Nanobody substitutions against an mRNA interferase

The target was an mRNA interferase from Gammaproteobacteria: MNRGDVYWVDLNPTQGSEINKQRPCVIVGATPINRARNTVVVVPLSTAARSRPPIVISVQCLGKQVAAICDQIRTVDKSRFMKSAGKLSTEDMDILDDSLRQILSL

The starting nanobody, numbered sequentially along its chain: EVQLVESGGGLVQAGGSLGLSCSASGLIFSENAIGWYRQAPGKQREFVARITFDGRTRYADTVKGRFTISRDNAKNTVYLQMNSLKPEDTAVYYCSSVTGDGGNYWGQGTLVTVSS

Co-folded model of the target and the binder:
Amino acid sequence: MNRGDVYWVDLNPTQGSEINKQRPCVIVGATPINRARNTVVVVPLSTAARSRPPIVISVQCLGKQVAAICDQIRTVDKSRFMKSAGKLSTEDMDILDDSLRQILSL
Amino acid sequence: EVQLVESGGGLVQAGGSLGLSCSASGLIFSENAIGWYRQAPGKQREFVARITFDGRTRYADTVKGRFTISRDNAKNTVYLQMNSLKPEDTAVYYCSSVTGDGGNYWGQGTLVTVSS
Repeated sequence: MNRGDVYWVDLNPTQGSEINKQRPCVIVGATPINRARNTVVVVPLSTAARSRPPIVISVQCLGKQVAAICDQIRTVDKSRFMKSAGKLSTEDMDILDDSLRQILSL
Repeated sequence: EVQLVESGGGLVQAGGSLGLSCSASGLIFSENAIGWYRQAPGKQREFVARITFDGRTRYADTVKGRFTISRDNAKNTVYLQMNSLKPEDTAVYYCSSVTGDGGNYWGQGTLVTVSS
């Protein structure tokens, strides 16, 4: 699981109800840390969100433009990763990195 | 087209064991988590167990310690070993995988009946 990889992620098991839909997330955590831990730092993607830089940025994934919701950065347990969904381009990762620096005051 | 085919269901006495299989075709097996779900009559479908593409497992609390999920990537098959079966485990068991849109593919189901 490398920085820039995208996965469909399933959050919280459903007890007594239908399956929750999976959500796409891009890995933003450093690759050596991802390898050493059971959790990974991700930014969720959305097809419904409107671009609002630097908080919400447009990236190319899943065969289309989607929005990376940078202020929803979070950790996820690796057991919740359901399916590979590709990876962001180097160009999109550069834009994402710049947005994360801005919203985190780095 | 994606196809998931469950097999191994049947009638078993309480305390007994049963092994289920889910054969997958039409998907890249090494890129997909596969899950088992069950639906008892008159109840909602519930999560049982899941195994990720790299072998990490999760279980519902109601089956932990009794059920074991495993995968054989060479055979494109996921197994559910069910031990210490209880009448409450009676249900149709479905396997499932994630679609390219984040939804789910489902098999036809296999019936497990646990008698007292």

All structures and binding outcomes here were computed predictions rather than measurements.

Design 1 carried T52Q/R56Y in CDR2 and was predicted to be strongly affinity-reducing. Binder T52 had rested against target S79, while R56 had hydrogen-bonded to target N38 and lain along K78 and S79. The variant could not be placed reliably, and neither substitution could be singled out.

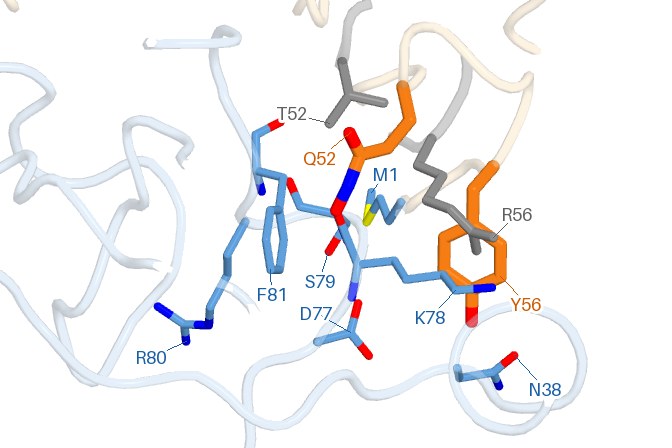
T52Q/R56Y near target N38, K78 and S79, with old side chains in gray, new ones in orange and target residues in blue. Only one of the repeated predictions is pictured each time, with dashes for its possible hydrogen bonds; the discussion ignores those that don't recur across predictions.

Introducing G100E/N104Y into CDR3 raised predicted binding. Binder N104 had only grazed the target, whereas tyrosine lay against target I19 and N20 and hydrogen-bonded to the N20 backbone. Position 100 stayed peripheral, so the larger aromatic side chain was the likelier contributor. This design became the running best.

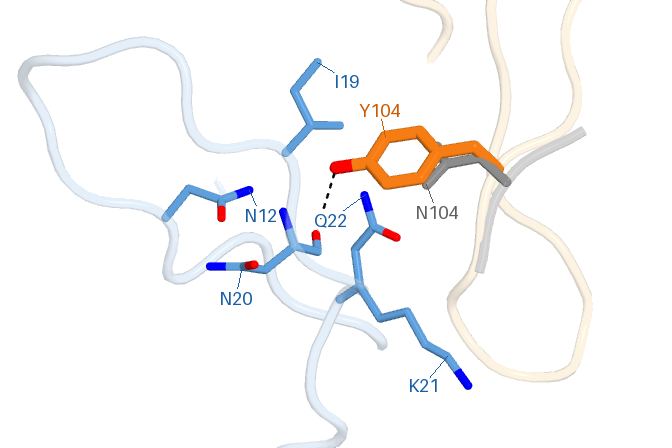
N104Y beside target I19, N20 and Q22.

Engineered into the running best, A33Y/R56N greatly loosened modelled binding. Binder A33, in CDR1, had sat against target M82 with their backbones hydrogen-bonded. Tyrosine may have been too bulky there, but no dependable pose emerged to separate its effect from that of R56N.

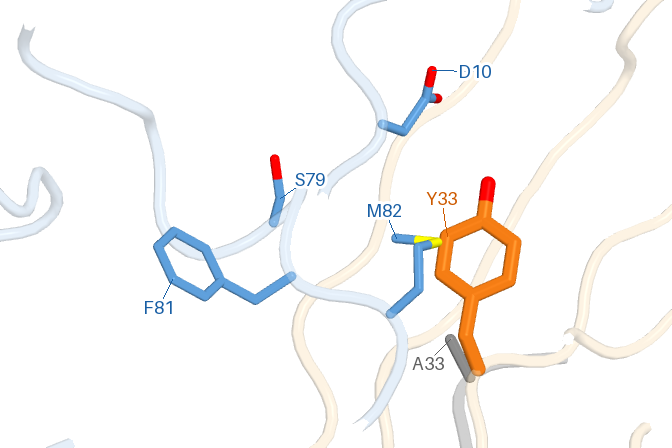
A33Y overlaid on the earlier design's pose, near target F81 and M82.

With F53I/D101Q/Y104F, expected affinity fell sharply. The CDR2 ring of F53 had met target Y7, F81 and M82, and isoleucine kept no lasting contact. In CDR3, Q101 lost a backbone hydrogen bond to target K21, while F104 still touched target I19 and N20 without the hydrogen bond. Lost aromatic packing at 53 was one plausible cause.

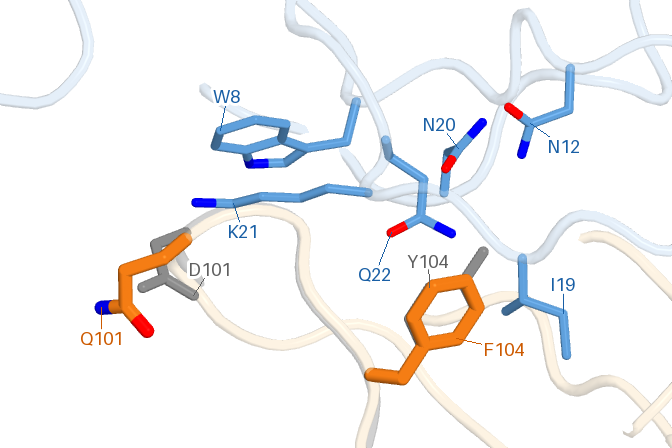
Y104F/D101Q near target I19, N20 and K21.

The R56D/E100I/G102E variant performed far worse than the running best in prediction. Binder G102 had paired its backbone with target Q22, and glutamate may have crowded that close approach. The charge at 56 was also reversed and the one at 100 removed, and without a trustworthy pose the cause remained open.

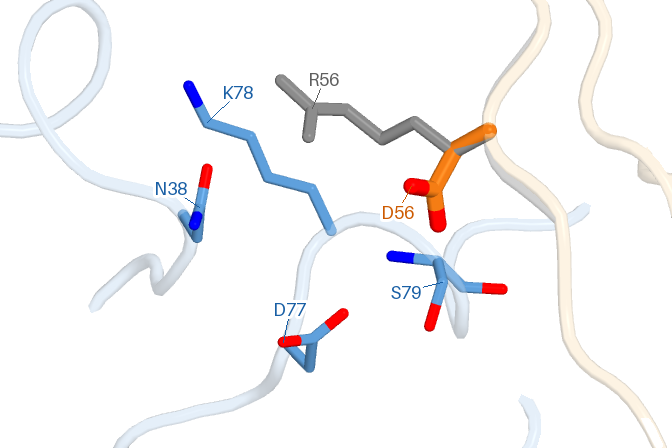
R56D overlaid on the earlier design's pose, near target N38, K78 and S79.

With I28D/D54E/R56Y in place, the binder was predicted to bind better. Y56 gave up arginine's hydrogen bond to target N38 but still lay against K78 and S79, plausibly benefiting from no longer putting a positive charge beside the lysine. Binder D28 in CDR1 stayed clear of the target, and E54 in CDR2 brushed target M1. All three were carried forward in the new running best, which in hindsight cast suspicion on T52Q in design 1.

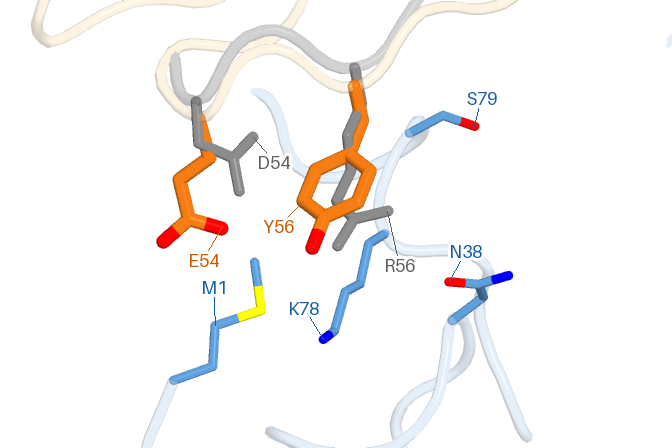
R56Y/D54E near target M1, K78 and S79.

Design 7, R58H in CDR2, was computed to be affinity-neutral. Arginine had formed a salt bridge with target D10 and touched S79, but also sat near the like-charged target R80. Histidine merely skimmed S79, so lost attraction and relieved repulsion may have cancelled. R58 was kept.

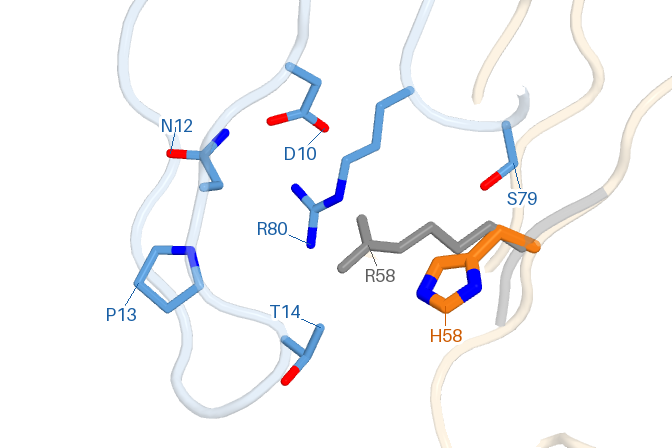
R58H near target D10, S79 and R80.

Introducing D101N left predicted binding intact. Asparagine retained the backbone hydrogen bond to target K21 while losing aspartate's salt bridge and packing with that lysine. The charge therefore seemed dispensable, though the running best kept D101.

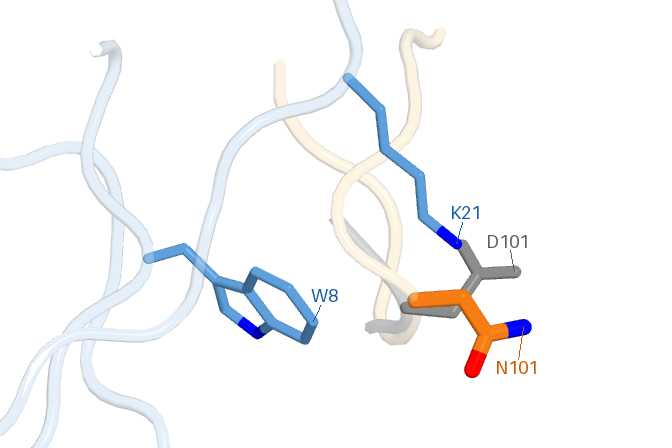
D101N beside target W8 and K21.

Engineered into CDR3, G103D/Y104E severely weakened modelled binding. In the running best, Y104 covered target I19, N20 and Q22 and hydrogen-bonded to N12, Q22 and the N20 backbone, while G103 lay at the edge of target K21 and Q22. The variant had no reliable pose. Losing the ring or constraining the glycine position could each have contributed.

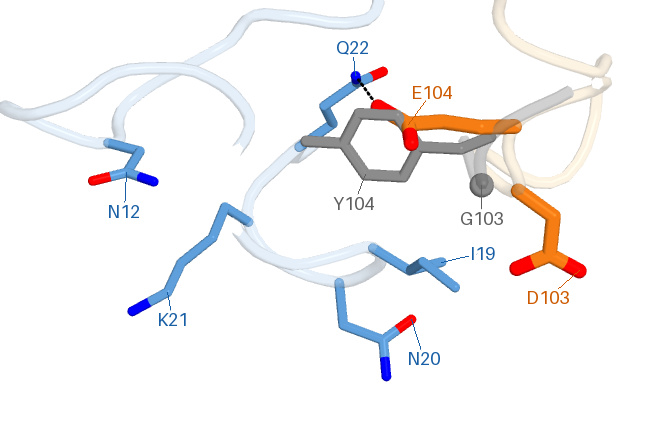
G103D/Y104E near target N12, I19, N20 and Q22.

When the binder carried T99F/G103P, its expected affinity dropped steeply. Both CDR3 residues had made only glancing contact, T99 with target W8 and K83 and G103 with target K21 and Q22, so lost contacts explained little. The variant could not be positioned with confidence, perhaps because proline or the added bulk distorted the loop.

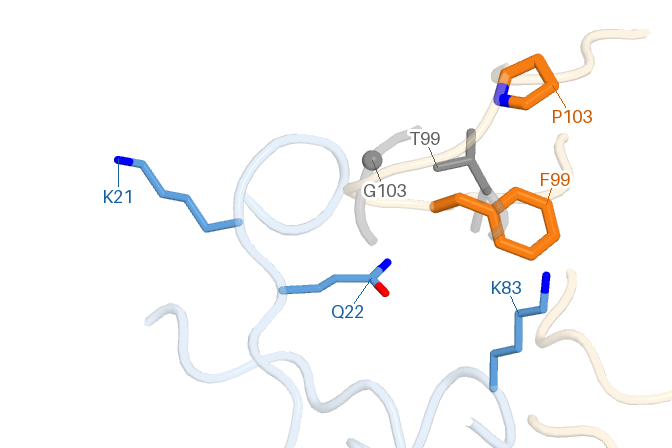
T99F/G103P near target K21, Q22 and K83.

The R58A/V98F variant fared much worse than the running best in the model. Binder V98, in CDR3, had nestled among target W8, Q22 and M82, and phenylalanine lost the W8 contact. A58 also lost the salt bridge to target D10, but R58H had tolerated that, suggesting that the ring at 98 fitted poorly.

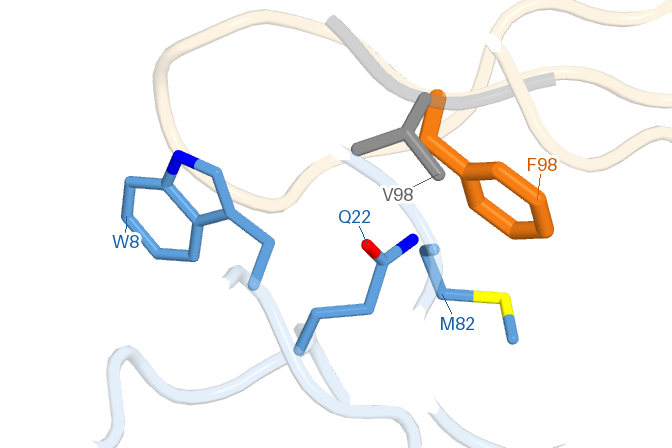
V98F among target W8, Q22 and M82.

With R58L/D101Y/Y104F in place, the binder was predicted to bind about the same. L58 traded the salt bridge to target D10 for contact with T14, and Y101 lost its bonds to target K21. F104 made none of tyrosine's hydrogen bonds yet still covered target I19, N20 and Q22, suggesting that the ring mattered more than the hydroxyl. The running best was unchanged.

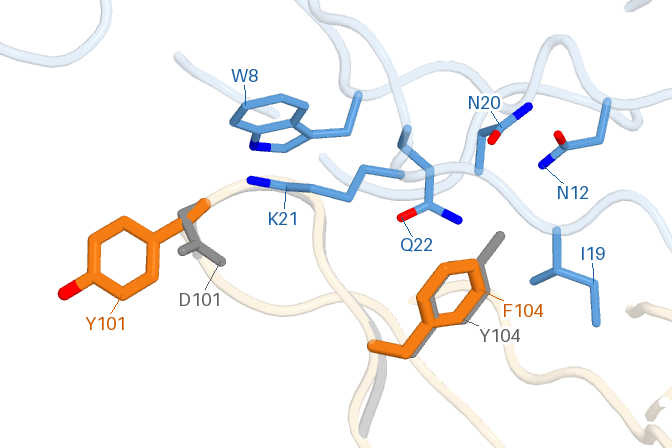
Y104F/D101Y near target I19, N20, K21 and Q22.

Design 13, R58Y/Y104R, was strongly affinity-reducing by prediction. Y58 touched target Q15 instead of D10 and S79. R104 kept only target I19 of tyrosine's partners, and binder D101 lost its backbone hydrogen bond to target K21. The flexible arginine appeared to be a poor stand-in for a flat ring.

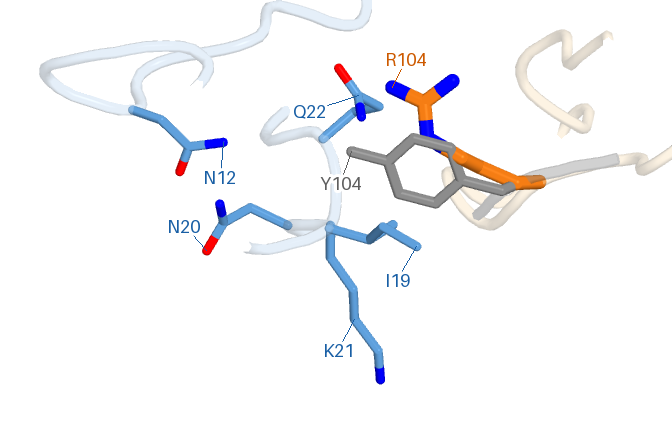
Y104R near target I19, N20, K21 and Q22.

Introducing T57S/Y104R lowered predicted binding by a large margin. Position 57 in CDR2 just brushed target S79 with either residue. R104 made only faint contact with target I19, N20 and Q22, and the bond from binder D101 to target K21 again disappeared. The mildness of T57S pointed toward Y104R as the cause.

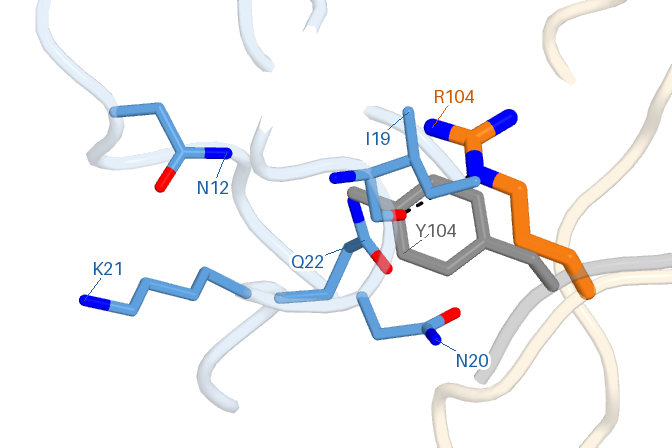
Y104R beside target N12, I19, N20 and Q22.

Engineered into CDR2, R50N tightened modelled binding. Arginine had touched target M82 and formed a salt bridge with D10. Asparagine kept the M82 contact and hydrogen-bonded to the target S79 backbone, while binder R58 gained contact with target R80 and binder V98 with target K83. The shorter, neutral side chain may have let the surfaces settle closer. This became the running best.

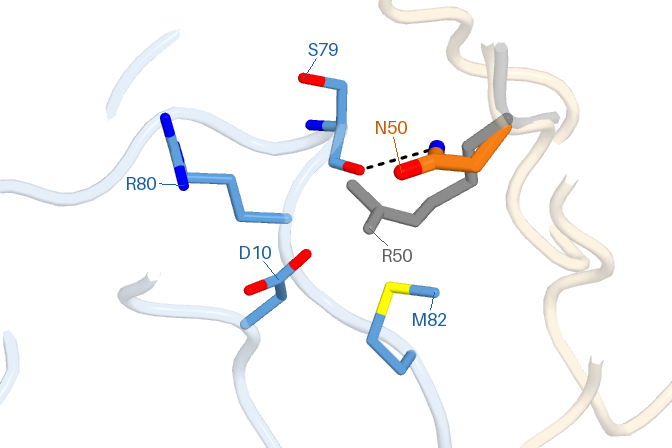
R50N near target D10, S79 and M82.

With E31Y/G102N, expected affinity fell a long way. Position 31 in CDR1 remained marginal, near target K83. N102 kept the backbone pairing with target Q22 and added contacts with W8, K21 and Q22, although binder D101 lost its hydrogen bond to target K21. The contacts did not explain so large a drop, but asparagine may have strained a loop suited to glycine.

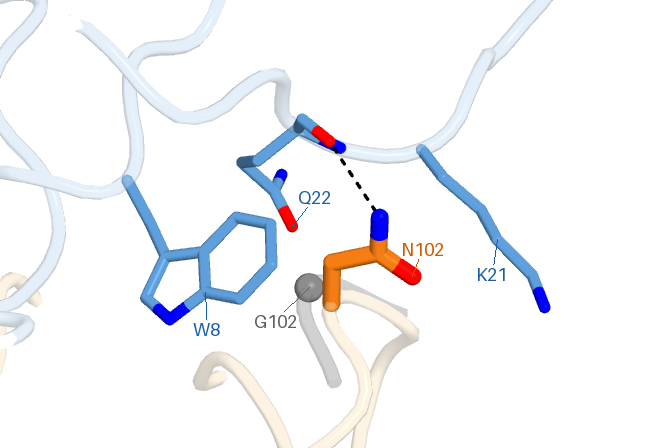
G102N beside target W8, K21 and Q22.

The N32F/F53V/Y104R variant was predicted to perform worse than the running best. F32 in CDR1 still touched target K83 but lost the hydrogen bond, and V53 fell out of contact with target Y7 and M82. Here R104 formed a salt bridge with target D10 and hydrogen bonds to Q22 and the I19 backbone. These apparently did not offset the losses, which included binder V98's contact with target W8.

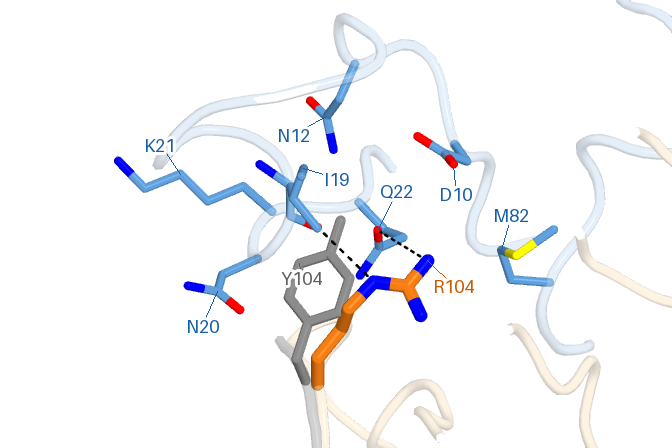
Y104R near target D10, I19, N20 and Q22.

The best design overall was design 15, carrying I28D/R50N/D54E/R56Y/G100E/N104Y. It had a confidently modelled interface and was predicted to bind far better than the start. Its sequence was: EVQLVESGGGLVQAGGSLGLSCSASGLDFSENAIGWYRQAPGKQREFVANITFEGYTRYADTVKGRFTISRDNAKNTVYLQMNSLKPEDTAVYYCSSVTEDGGYYWGQGTLVTVSS

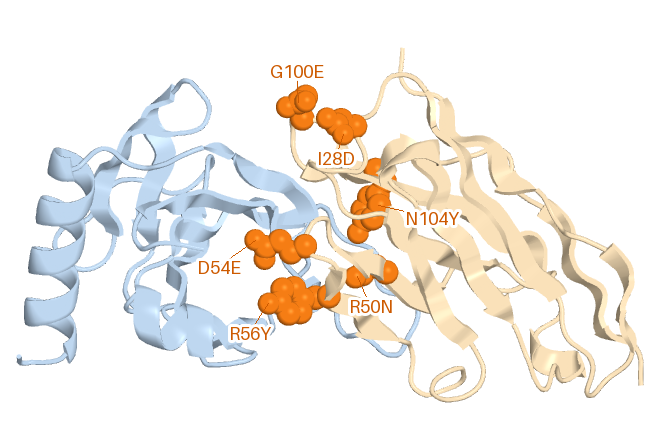
The final complex, with the target in pale blue, the binder in pale orange and side chains differing from the start as orange spheres.

The predictions favored an aromatic ring at binder 104, either tyrosine or phenylalanine, over target I19, N20 and Q22. Around target M82 they favored F53, which also reached target Y7, and the compact A33 and V98. They preferred asparagine to arginine at 50, bonded to the target S79 backbone, and accepted tyrosine at 56 against target K78 and S79. Glycines were best kept at 102, whose backbone paired with target Q22, and at 103.

Salt bridges from binder 50, 58 and 101 appeared dispensable. The changes to avoid were charged residues at 104, smaller aliphatic residues at 53, added bulk at 33, 52 or 98, and replacement of those CDR3 glycines, although each was tried only alongside other substitutions.